Client: The target is ribonuclease VapC from Hyphomicrobiales: MIGLDTNVLVRLYAADDAAQRRRALDLIEALPDGEHAVVNIVVIVELMWTLRRAYRFDADSLAVVARHLTEHVRLFVPEKDLLREAVHRARETGGDIPDHLIALLNRRHGAAVTYTFDAGVAKAEDFALLRN

The starting binder is a nanobody: QVQLVETGGGLVQAGGSLRLSCVASGGNYSILIAGWFRQAPGKERDFVAGILVGVGYPYYQDSVKGRFTISRDNAKNTVYLQMNSLKPEDTAVYYCKAILRNRDTGEATGPVWGRGTLVTVSS

Here is the predicted structure of the unmutated complex.
Amino acid sequence: MIGLDTNVLVRLYAADDAAQRRRALDLIEALPDGEHAVVNIVVIVELMWTLRRAYRFDADSLAVVARHLTEHVRLFVPEKDLLREAVHRARETGGDIPDHLIALLNRRHGAAVTYTFDAGVAKAEDFALLRN
Amino acid sequence: QVQLVETGGGLVQAGGSLRLSCVASGGNYSILIAGWFRQAPGKERDFVAGILVGVGYPYYQDSVKGRFTISRDNAKNTVYLQMNSLKPEDTAVYYCKAILRNRDTGEATGPVWGRGTLVTVSS
């Protein structure tokens, strides 16, 4: 089993560097049967922000990236259930997948609410606005 | 100035096939993610199919699964929609939407929409 850093995944989805894309694909495809590349929640959050900010991926495109990560036979997403729920919430109520992941992970650890200064984010389930 | 150009629309009888093409022009661009959408008269624009180009991952609206196939040709910087077993309810203007990257500067742009291509399926 191996782990993937954010920049390896960026080369796959940003697709403009043919050599680096091919090398990243070869790494994953060379894994022995039954072995996986780990993509943890920290990497997913960073990936989503990078694709949005640097590559203009919109909410629907980021949802597709999440779907690909969870469906790929050689990738292991330890928090797969949280990622799927974050995608669902983003589609129903708006907001960014990483923000929903923050609240869902906090709830998994027993937090009743997640505070934010962002009024738009505060409309989402499990958030509350922190006022000055 | 980058543009998406759709081709391959036309008139076809029910049960027939068409292949739509979407190509980025107006610079040295690569397609990062692309989708096909359609709009029938008096209706909203609906998602049909899309593809994550770098990993070759296609995804479809349920109503077209098994009948439509999205694919890409990276050498031609082109995304295709193969439409088989066409029905009259597939009649619409089909639009390509994509996020692009300028290969010279690395700058991403989009989403960009094409002007559309008309598909008419007669009974």
């Amino acid at each position: 089993m191996i782990g993937l850093d954010t920049n390896v995944l960026v080369r796959l989805y940003a697709a403009d560097d043919a050599a680096q894309r091919r090398r990243a694909l070869d790494l994953i495809e060379a894994l022995p049967d039954g072995e996986h590349a780990v993509v943890n929640i920290v990497v997913i959050v960073e990936l989503m922000w990078t694709l949005r900010r640097a590559y203009r991926f919109d909410a629907d495109s980021l949802a597709v990236v999440a779907r690909h990560l969870t469906e790929h036979v050689r990738l292991f997403v330890p928090e797969k259930d949280l990622l799927r729920e974050a995608v669902h919430r983003a589609r129903e109520t708006g907001g960014d997948i990483p923000d929903h992941l923050i609240a869902l992970l906090n709830r998994r650890h027993g937090a009743a609410v997640t505070y934010t200064f962002d009024a738009g984010v505060a409309k989402a389930e499990d958030f509350a606005l922190l006022r000055n | 100035q980058v543009q998406l150009v759709e081709t391959g629309g036309g008139l076809v009888q029910a049960g027939g096939s068409l292949r739509l093409s979407c190509v980025a022009s107006g610079g040295n661009y690569s397609i990062l993610i692309a989708g096909w959408f359609r709009q029938a008269p008096g209706k909203e624009r609906d998602f049909v199919a899309g593809i994550l180009v770098g990993v070759g991952y296609p995804y479809y609206q349920d109503s077209v699964k098994g009948r439509f196939t999205i694919s890409r040709d990276n050498a031609k910087n082109t995304v295709y929609l193969q439409m088989n077993s066409l029905k009259p309810e597939d009649t619409a203007v089909y639009y390509c939407k994509a996020i692009l990257r300028n290969r010279d500067t690395g700058e991403a742009t989009g989403p960009v929409w094409g002007r559309g291509t008309l598909v008419t399926v007669s009974s």

Where do they meet?

Consultant: On a mostly helical patch of the target, where Leu12, Tyr13, Tyr55, Phe57, Val64 and Val65 offer hydrophobic surface alongside Asp16, Arg56, Asp58, Arg67, His68 and Glu71. Numbering is sequential along each chain, not an antibody scheme. All structures and binding outcomes here are predicted, not measured.

Client: Does Tyr57Ala + Asn102Arg enhance the nanobody's binding?

Consultant: No, it greatly reduces predicted binding. In CDR2, Tyr57 lies against target Val64, Arg67 and His68 and hydrogen-bonds to Arg67 and Glu71; alanine only grazes His68. CDR3 position 102 makes no lasting contact either way, so the missing ring is the likelier cause. The start remains the running best.

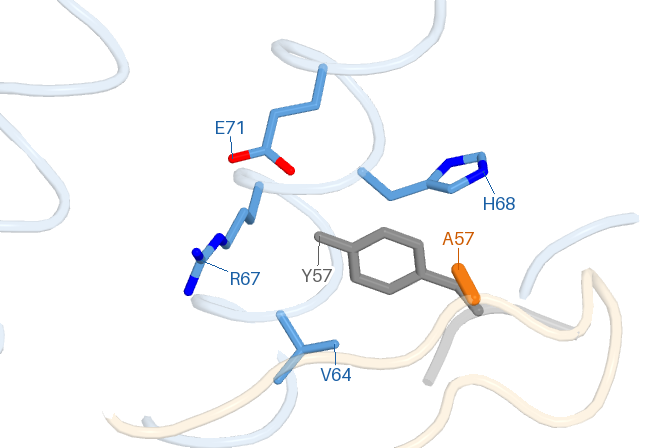
Tyr57Ala beside target Val64, Arg67, His68 and Glu71, with the old side chain gray, the new orange and target residues blue. Here and below, any dashes link polar atoms that lie close in one sampled model; the text goes by what most predictions agree on, which may be fewer bonds.

Client: Is the binder improved by Val55Pro + Tyr57Phe?

Consultant: It appears so in the predictions, and this becomes the running best. In CDR2, proline keeps valine's contacts with target Leu12, Tyr13 and His68, while phenylalanine keeps the ring's packing without its hydrogen bonds. Binder Gly54 also loses its backbone hydrogen bond to target Arg21, so the contacts don't explain the gain.

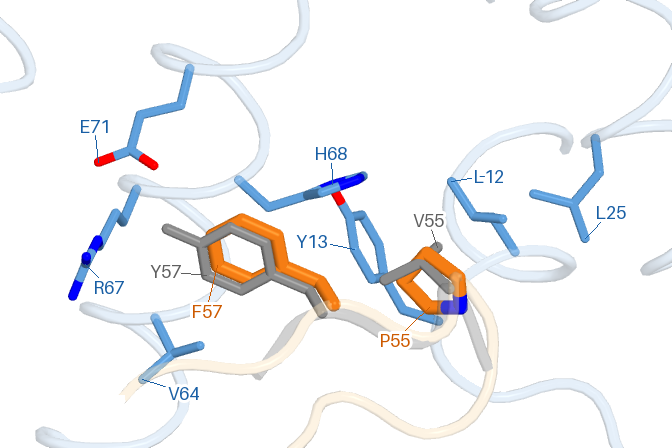
Val55Pro + Tyr57Phe with target Leu12, Tyr13, Val64, Arg67 and His68.

Client: Should Phe57Tyr alone be considered a gain-of-binding variant?

Consultant: No, it is predicted to lose binding. The hydroxyl restores hydrogen bonds to target Arg67 and Glu71, but binder Ile99 loses contact with the target's own Phe57. In this setting, those bonds may not repay the cost of shedding water.

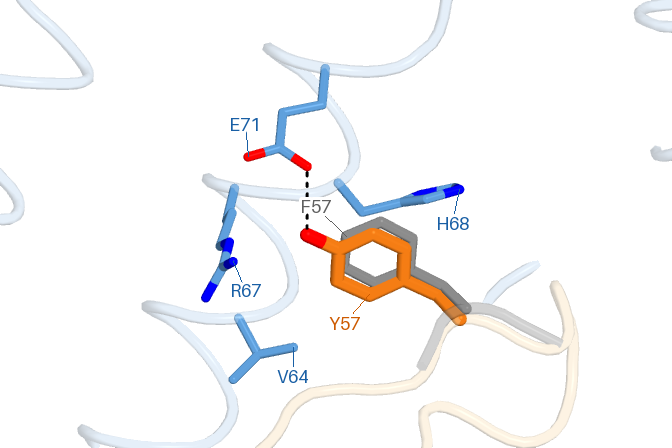
Phe57Tyr with target Val64, Arg67, His68 and Glu71.

Client: Does Arg101Lys enhance binding?

Consultant: No, it reduces computed binding. Either CDR3 residue rests against target Asp16 and Tyr55, forms a salt bridge with Asp16 and hydrogen-bonds to Ala14's backbone. The unchanged contacts leave the loss unexplained.

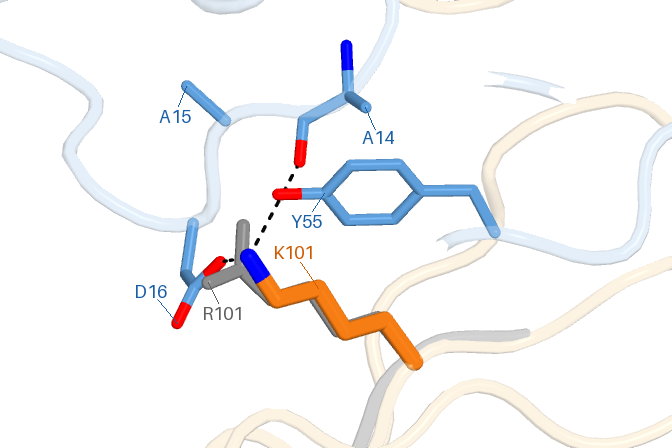
Arg101Lys with target Ala14, Ala15, Asp16 and Tyr55.

Client: Is the binder improved by Ser30Gly?

Consultant: It appears not; predicted binding hardly changes. This CDR1 serine only brushes target Asp16, so glycine seems to give up little by losing that touch. Serine stays.

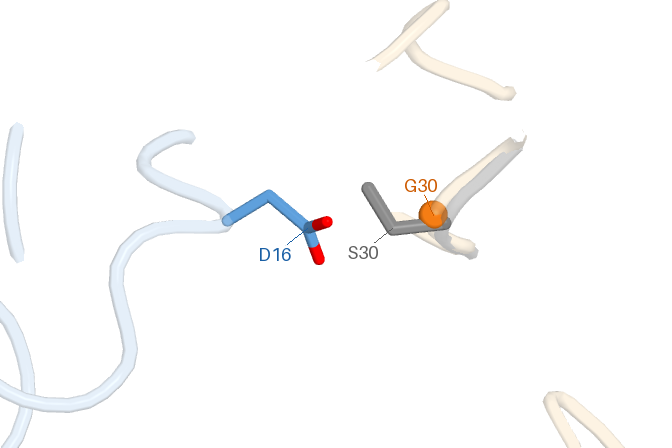
Ser30Gly with target Asp16.

Client: Should Leu32Asp + Tyr59Ile count as a gain of binding?

Consultant: No, modelled binding falls steeply. In CDR1, Leu32 sits against target Ala14, Tyr55 and Phe57; aspartate leaves Tyr55 and hydrogen-bonds to Ala15's backbone. In CDR2, Ile59 keeps target Val64 and adds Arg67. New contacts form with target Asp60, but binder Arg101's salt bridge is among several lost. A charge in hydrophobic surroundings is plausibly costly, though neither swap is isolated.

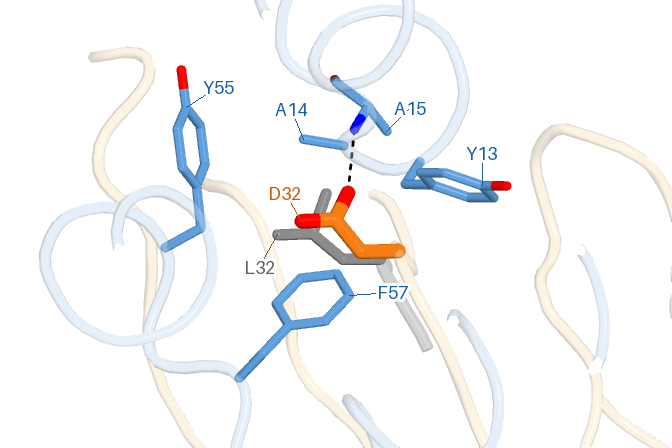
Leu32Asp with target Tyr13, Ala14, Ala15, Tyr55 and Phe57.

Client: Does Pro111Ala enhance binding?

Consultant: Yes, it enhances predicted binding and joins the running best. Both residues at this CDR3 position merely skim target Asp58, but the backbone hydrogen bond to target Arg56 shifts from binder Gly110 to Thr109. Removing proline's constraint may let the loop settle more comfortably.

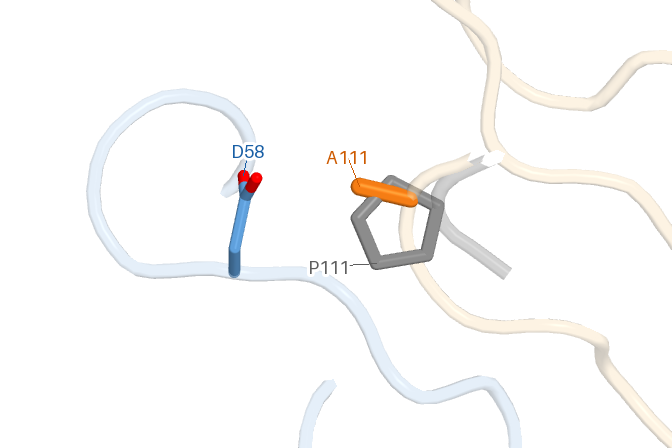
Pro111Ala with target Asp58.

Client: Is the binder improved by Lys97His + Gly110Tyr?

Consultant: It appears not; predicted binding worsens sharply. In CDR3, Lys97 forms a salt bridge with target Asp58, and Gly110 grazes target Arg56. The variant cannot be placed reliably, so its contacts are unknown. Histidine, usually uncharged, could forfeit the bridge, and tyrosine could crowd the loop.

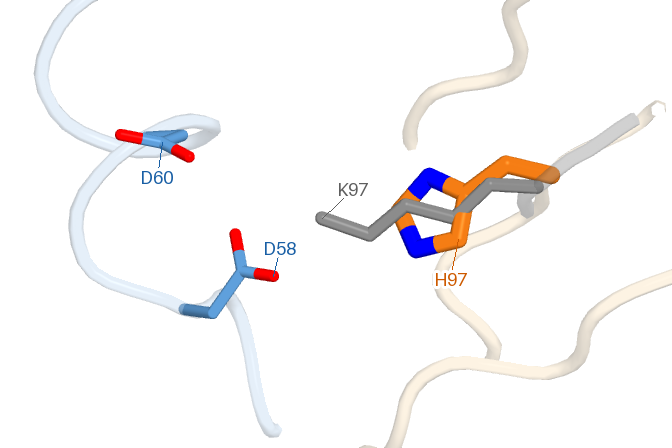
Lys97His overlaid on the earlier design's pose, with target Asp58 and Asp60.

Client: Should Phe57Tyr + Arg101Ile be considered a gain-of-binding variant?

Consultant: No, it is predicted to be about neutral, and neither swap is kept. Tyrosine regains its bonds to target Arg67 and Glu71. Isoleucine loses the salt bridge but still lies against target Asp16 and Tyr55, suggesting that charge at binder position 101 is dispensable here.

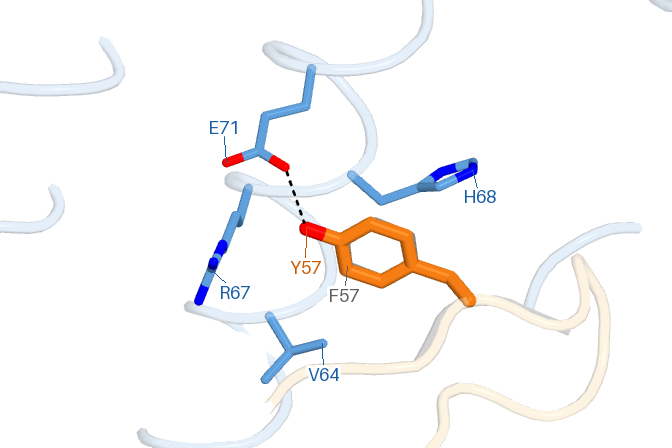
Phe57Tyr with target Val64, Arg67, His68 and Glu71.

Client: Does Leu52Tyr + Phe57Gly enhance binding?

Consultant: No, it severely reduces expected binding. In CDR2, Leu52 nestles among target Tyr13, Val64, Val65 and His68, while binder Phe57 covers target Val64, Arg67 and His68. No trustworthy arrangement emerges for the variant. Tyrosine may overfill leucine's space, and glycine removes an entire packing surface.

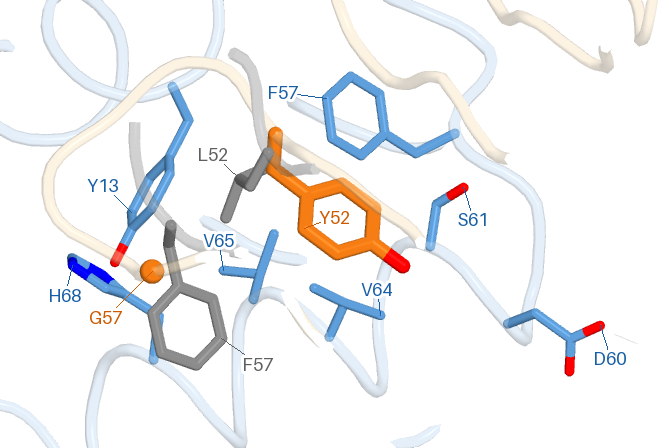
Leu52Tyr + Phe57Gly overlaid on the earlier pose, with target Tyr13, Val64, Val65 and His68.

Client: Is the binder improved by Ala108Asp?

Consultant: It appears not; computed binding is far worse. In CDR3, Ala108 fits against target Tyr55 and Arg56. Aspartate keeps only Tyr55 and forms no salt bridge with the arginine. Binder Thr109 loses its bond to target Arg56, and binder Ile33 leaves target Val64. This spot probably suits something small and nonpolar.

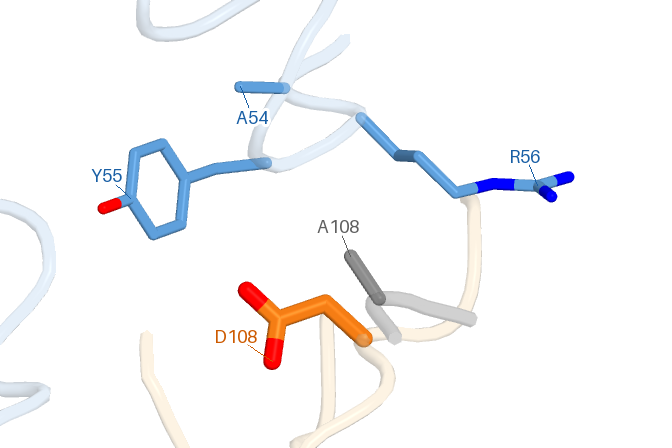
Ala108Asp with target Ala54, Tyr55 and Arg56.

Client: Should Phe57Tyr + Ile99Lys count as a gain of binding?

Consultant: No, the predicted loss is large. In CDR3, Ile99 leans on target Arg56 and Phe57; lysine trades those for a salt bridge with Asp58. Tyrosine bonds to target Glu71 but leaves Arg67, and binder Thr109's bond disappears. The new charge pair apparently cannot offset these combined losses.

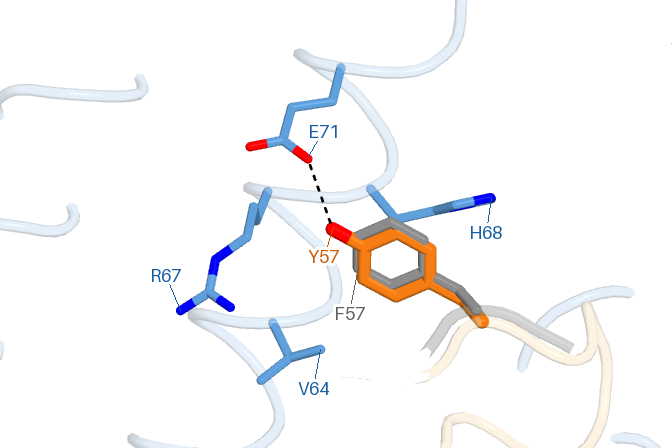
Phe57Tyr with target Val64, Arg67, His68 and Glu71.

Client: Does Leu52Phe + Gly110Trp enhance binding?

Consultant: No, it drastically reduces modelled binding. Bulky rings replace the leucine among target Tyr13, Val64, Val65 and His68 and the glycine near target Arg56. Crowding at either spot is plausible, but the variant's placement is too uncertain to tell.

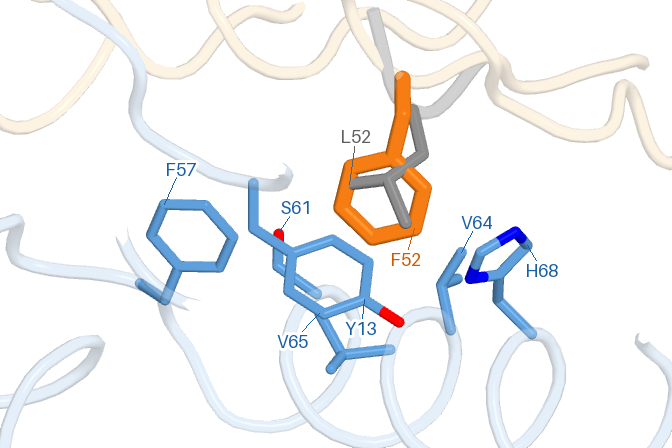
Leu52Phe overlaid on the earlier pose, with target Tyr13, Phe57, Val64, Val65 and His68.

Client: Is the binder improved by Pro55Val + Ile99Ala?

Consultant: It appears not; predicted binding stays about level, and the running best stands. Valine touches target Leu12, Tyr13 and His68 just as proline does, while alanine gives up target Arg56 and Phe57. Isoleucine's packing may be dispensable, unless the swaps offset each other.

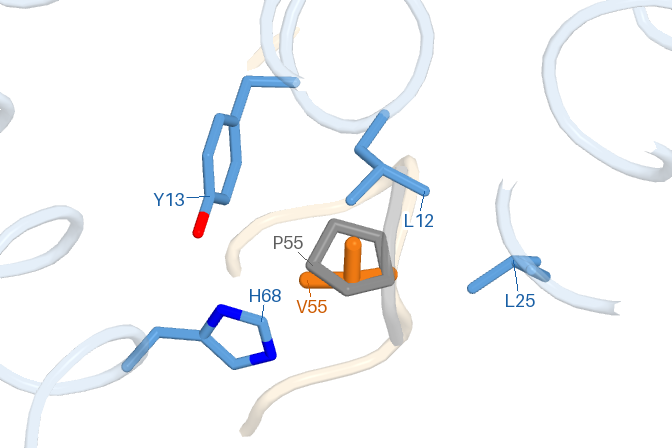
Pro55Val with target Leu12, Tyr13, Leu25 and His68.

Client: Should Gly110Asp be considered a gain-of-binding variant?

Consultant: No, it loses predicted binding. Aspartate turns a glancing touch on target Arg56 into a salt bridge, but binder Thr109 loses its backbone bond to that arginine. Glycine may permit a loop shape worth more than the charge pair.

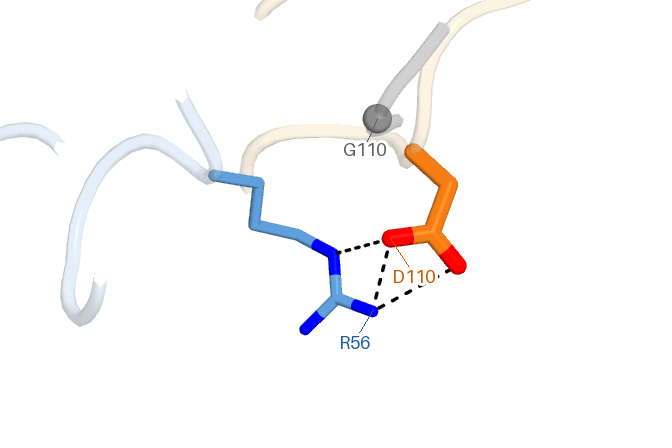
Gly110Asp with target Arg56.

Client: Does Phe57His + Gly110Asp enhance binding?

Consultant: No, it greatly reduces computed binding. Aspartate makes the same trade, while histidine keeps target His68 but loses Val64 and Arg67. The pair fares worse than Gly110Asp alone, suggesting that the smaller, more polar ring covers this helix poorly.

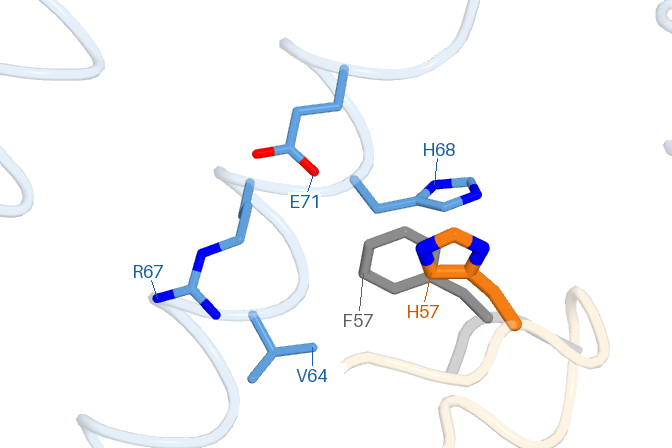
Phe57His with target Val64, Arg67, His68 and Glu71.

Client: Is the binder improved by Ile33Leu + Phe57Tyr?

Consultant: It appears not; predicted binding is much worse. In CDR1, Ile33 touches target Ser61 and Val64, whereas leucine reaches only Ser61. Tyrosine keeps the ring's packing and bonds to target Glu71, while binder Ile99 leaves target Arg56. Isoleucine's branching may matter, though tyrosine could share the blame.

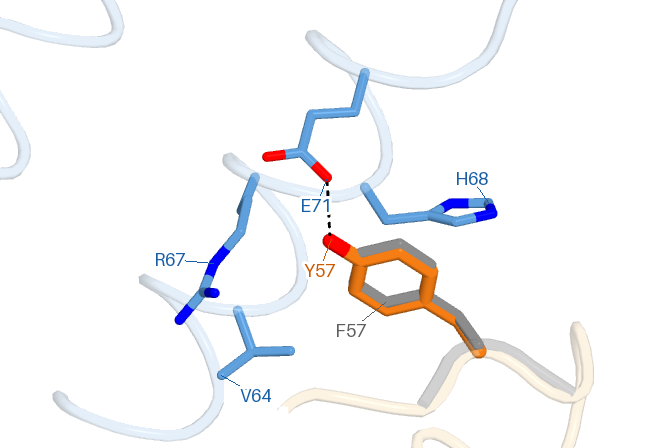
Phe57Tyr with target Val64, Arg67, His68 and Glu71.

Client: Should Phe57Tyr + Pro58Leu count as a gain of binding?

Consultant: Yes, it gains predicted binding and becomes the running best. Tyrosine keeps the packing and bonds to target Arg67 and Glu71, and binder Gly54 regains its bond to target Arg21, though a few contacts go, including binder Arg101's salt bridge. CDR2 position 58 has no persistent target contact either way. Since Phe57Tyr alone hurts in an earlier step, replacing the neighboring proline may help the loop seat tyrosine.

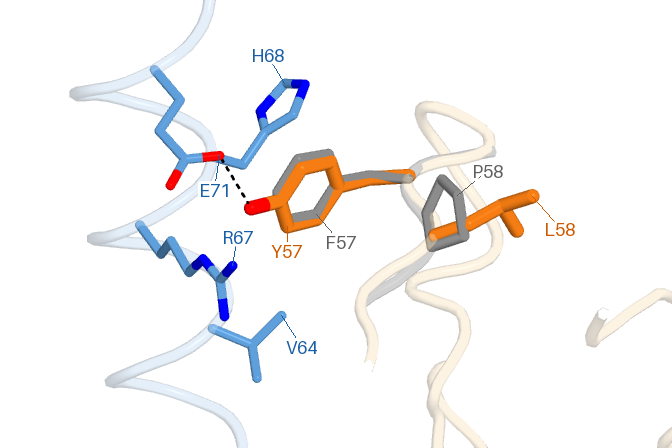
Phe57Tyr + Pro58Leu with target Val64, Arg67, His68 and Glu71.

Client: Which design is best overall?

Consultant: That one, carrying Val55Pro + Pro58Leu + Pro111Ala, with the original Tyr57 restored. Its interface is confidently modelled, and it is predicted to bind far better than the start: QVQLVETGGGLVQAGGSLRLSCVASGGNYSILIAGWFRQAPGKERDFVAGILVGPGYLYYQDSVKGRFTISRDNAKNTVYLQMNSLKPEDTAVYYCKAILRNRDTGEATGAVWGRGTLVTVSS

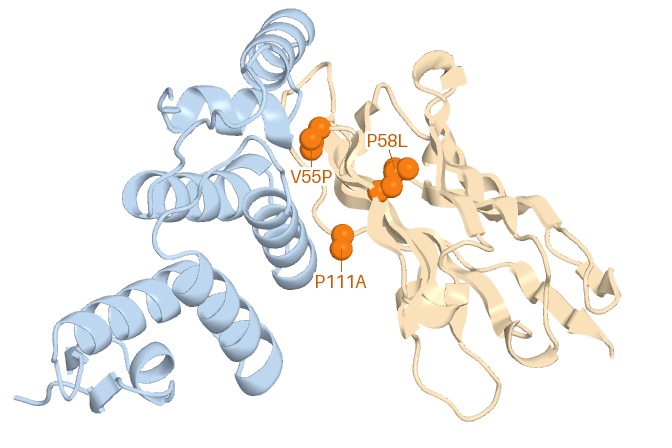
The final complex, with the target pale blue, the binder pale orange and side chains that differ from the start as orange spheres.

Client: What does this target want from a binder?

Consultant: The predictions favor close hydrophobic packing centered on CDR2. Binder position 57 wants a large aromatic ring over target Val64, Arg67 and His68, either phenylalanine or tyrosine depending on context. Binder Leu52 fits among target Tyr13, Val64 and Val65, and proline or valine at binder position 55 covers target Leu12 and Tyr13. Binder Leu32, Ile33 and Tyr59 extend the packing, though the evidence for these, as for Leu52, comes from paired swaps.

In CDR3, they favor Lys97 facing target Asp58 and Asp60, small residues at binder positions 108 and 110, and Thr109's backbone bond to target Arg56. Binder Ile99 and Arg101 add contact, but each seems replaceable in some combinations. Replacing the binder's prolines at 58 and 111 accompanies predicted gains despite little or no target contact, so loop shape probably matters too.

They disfavor aspartate at binder positions 108 and 110 and lysine at 101. Paired swaps also caution against charge at 32 or 99, bulky rings at 52 or 110, and smaller residues at 57. An added salt bridge or hydrogen bond is no guarantee of better predicted binding, especially when it displaces existing contacts.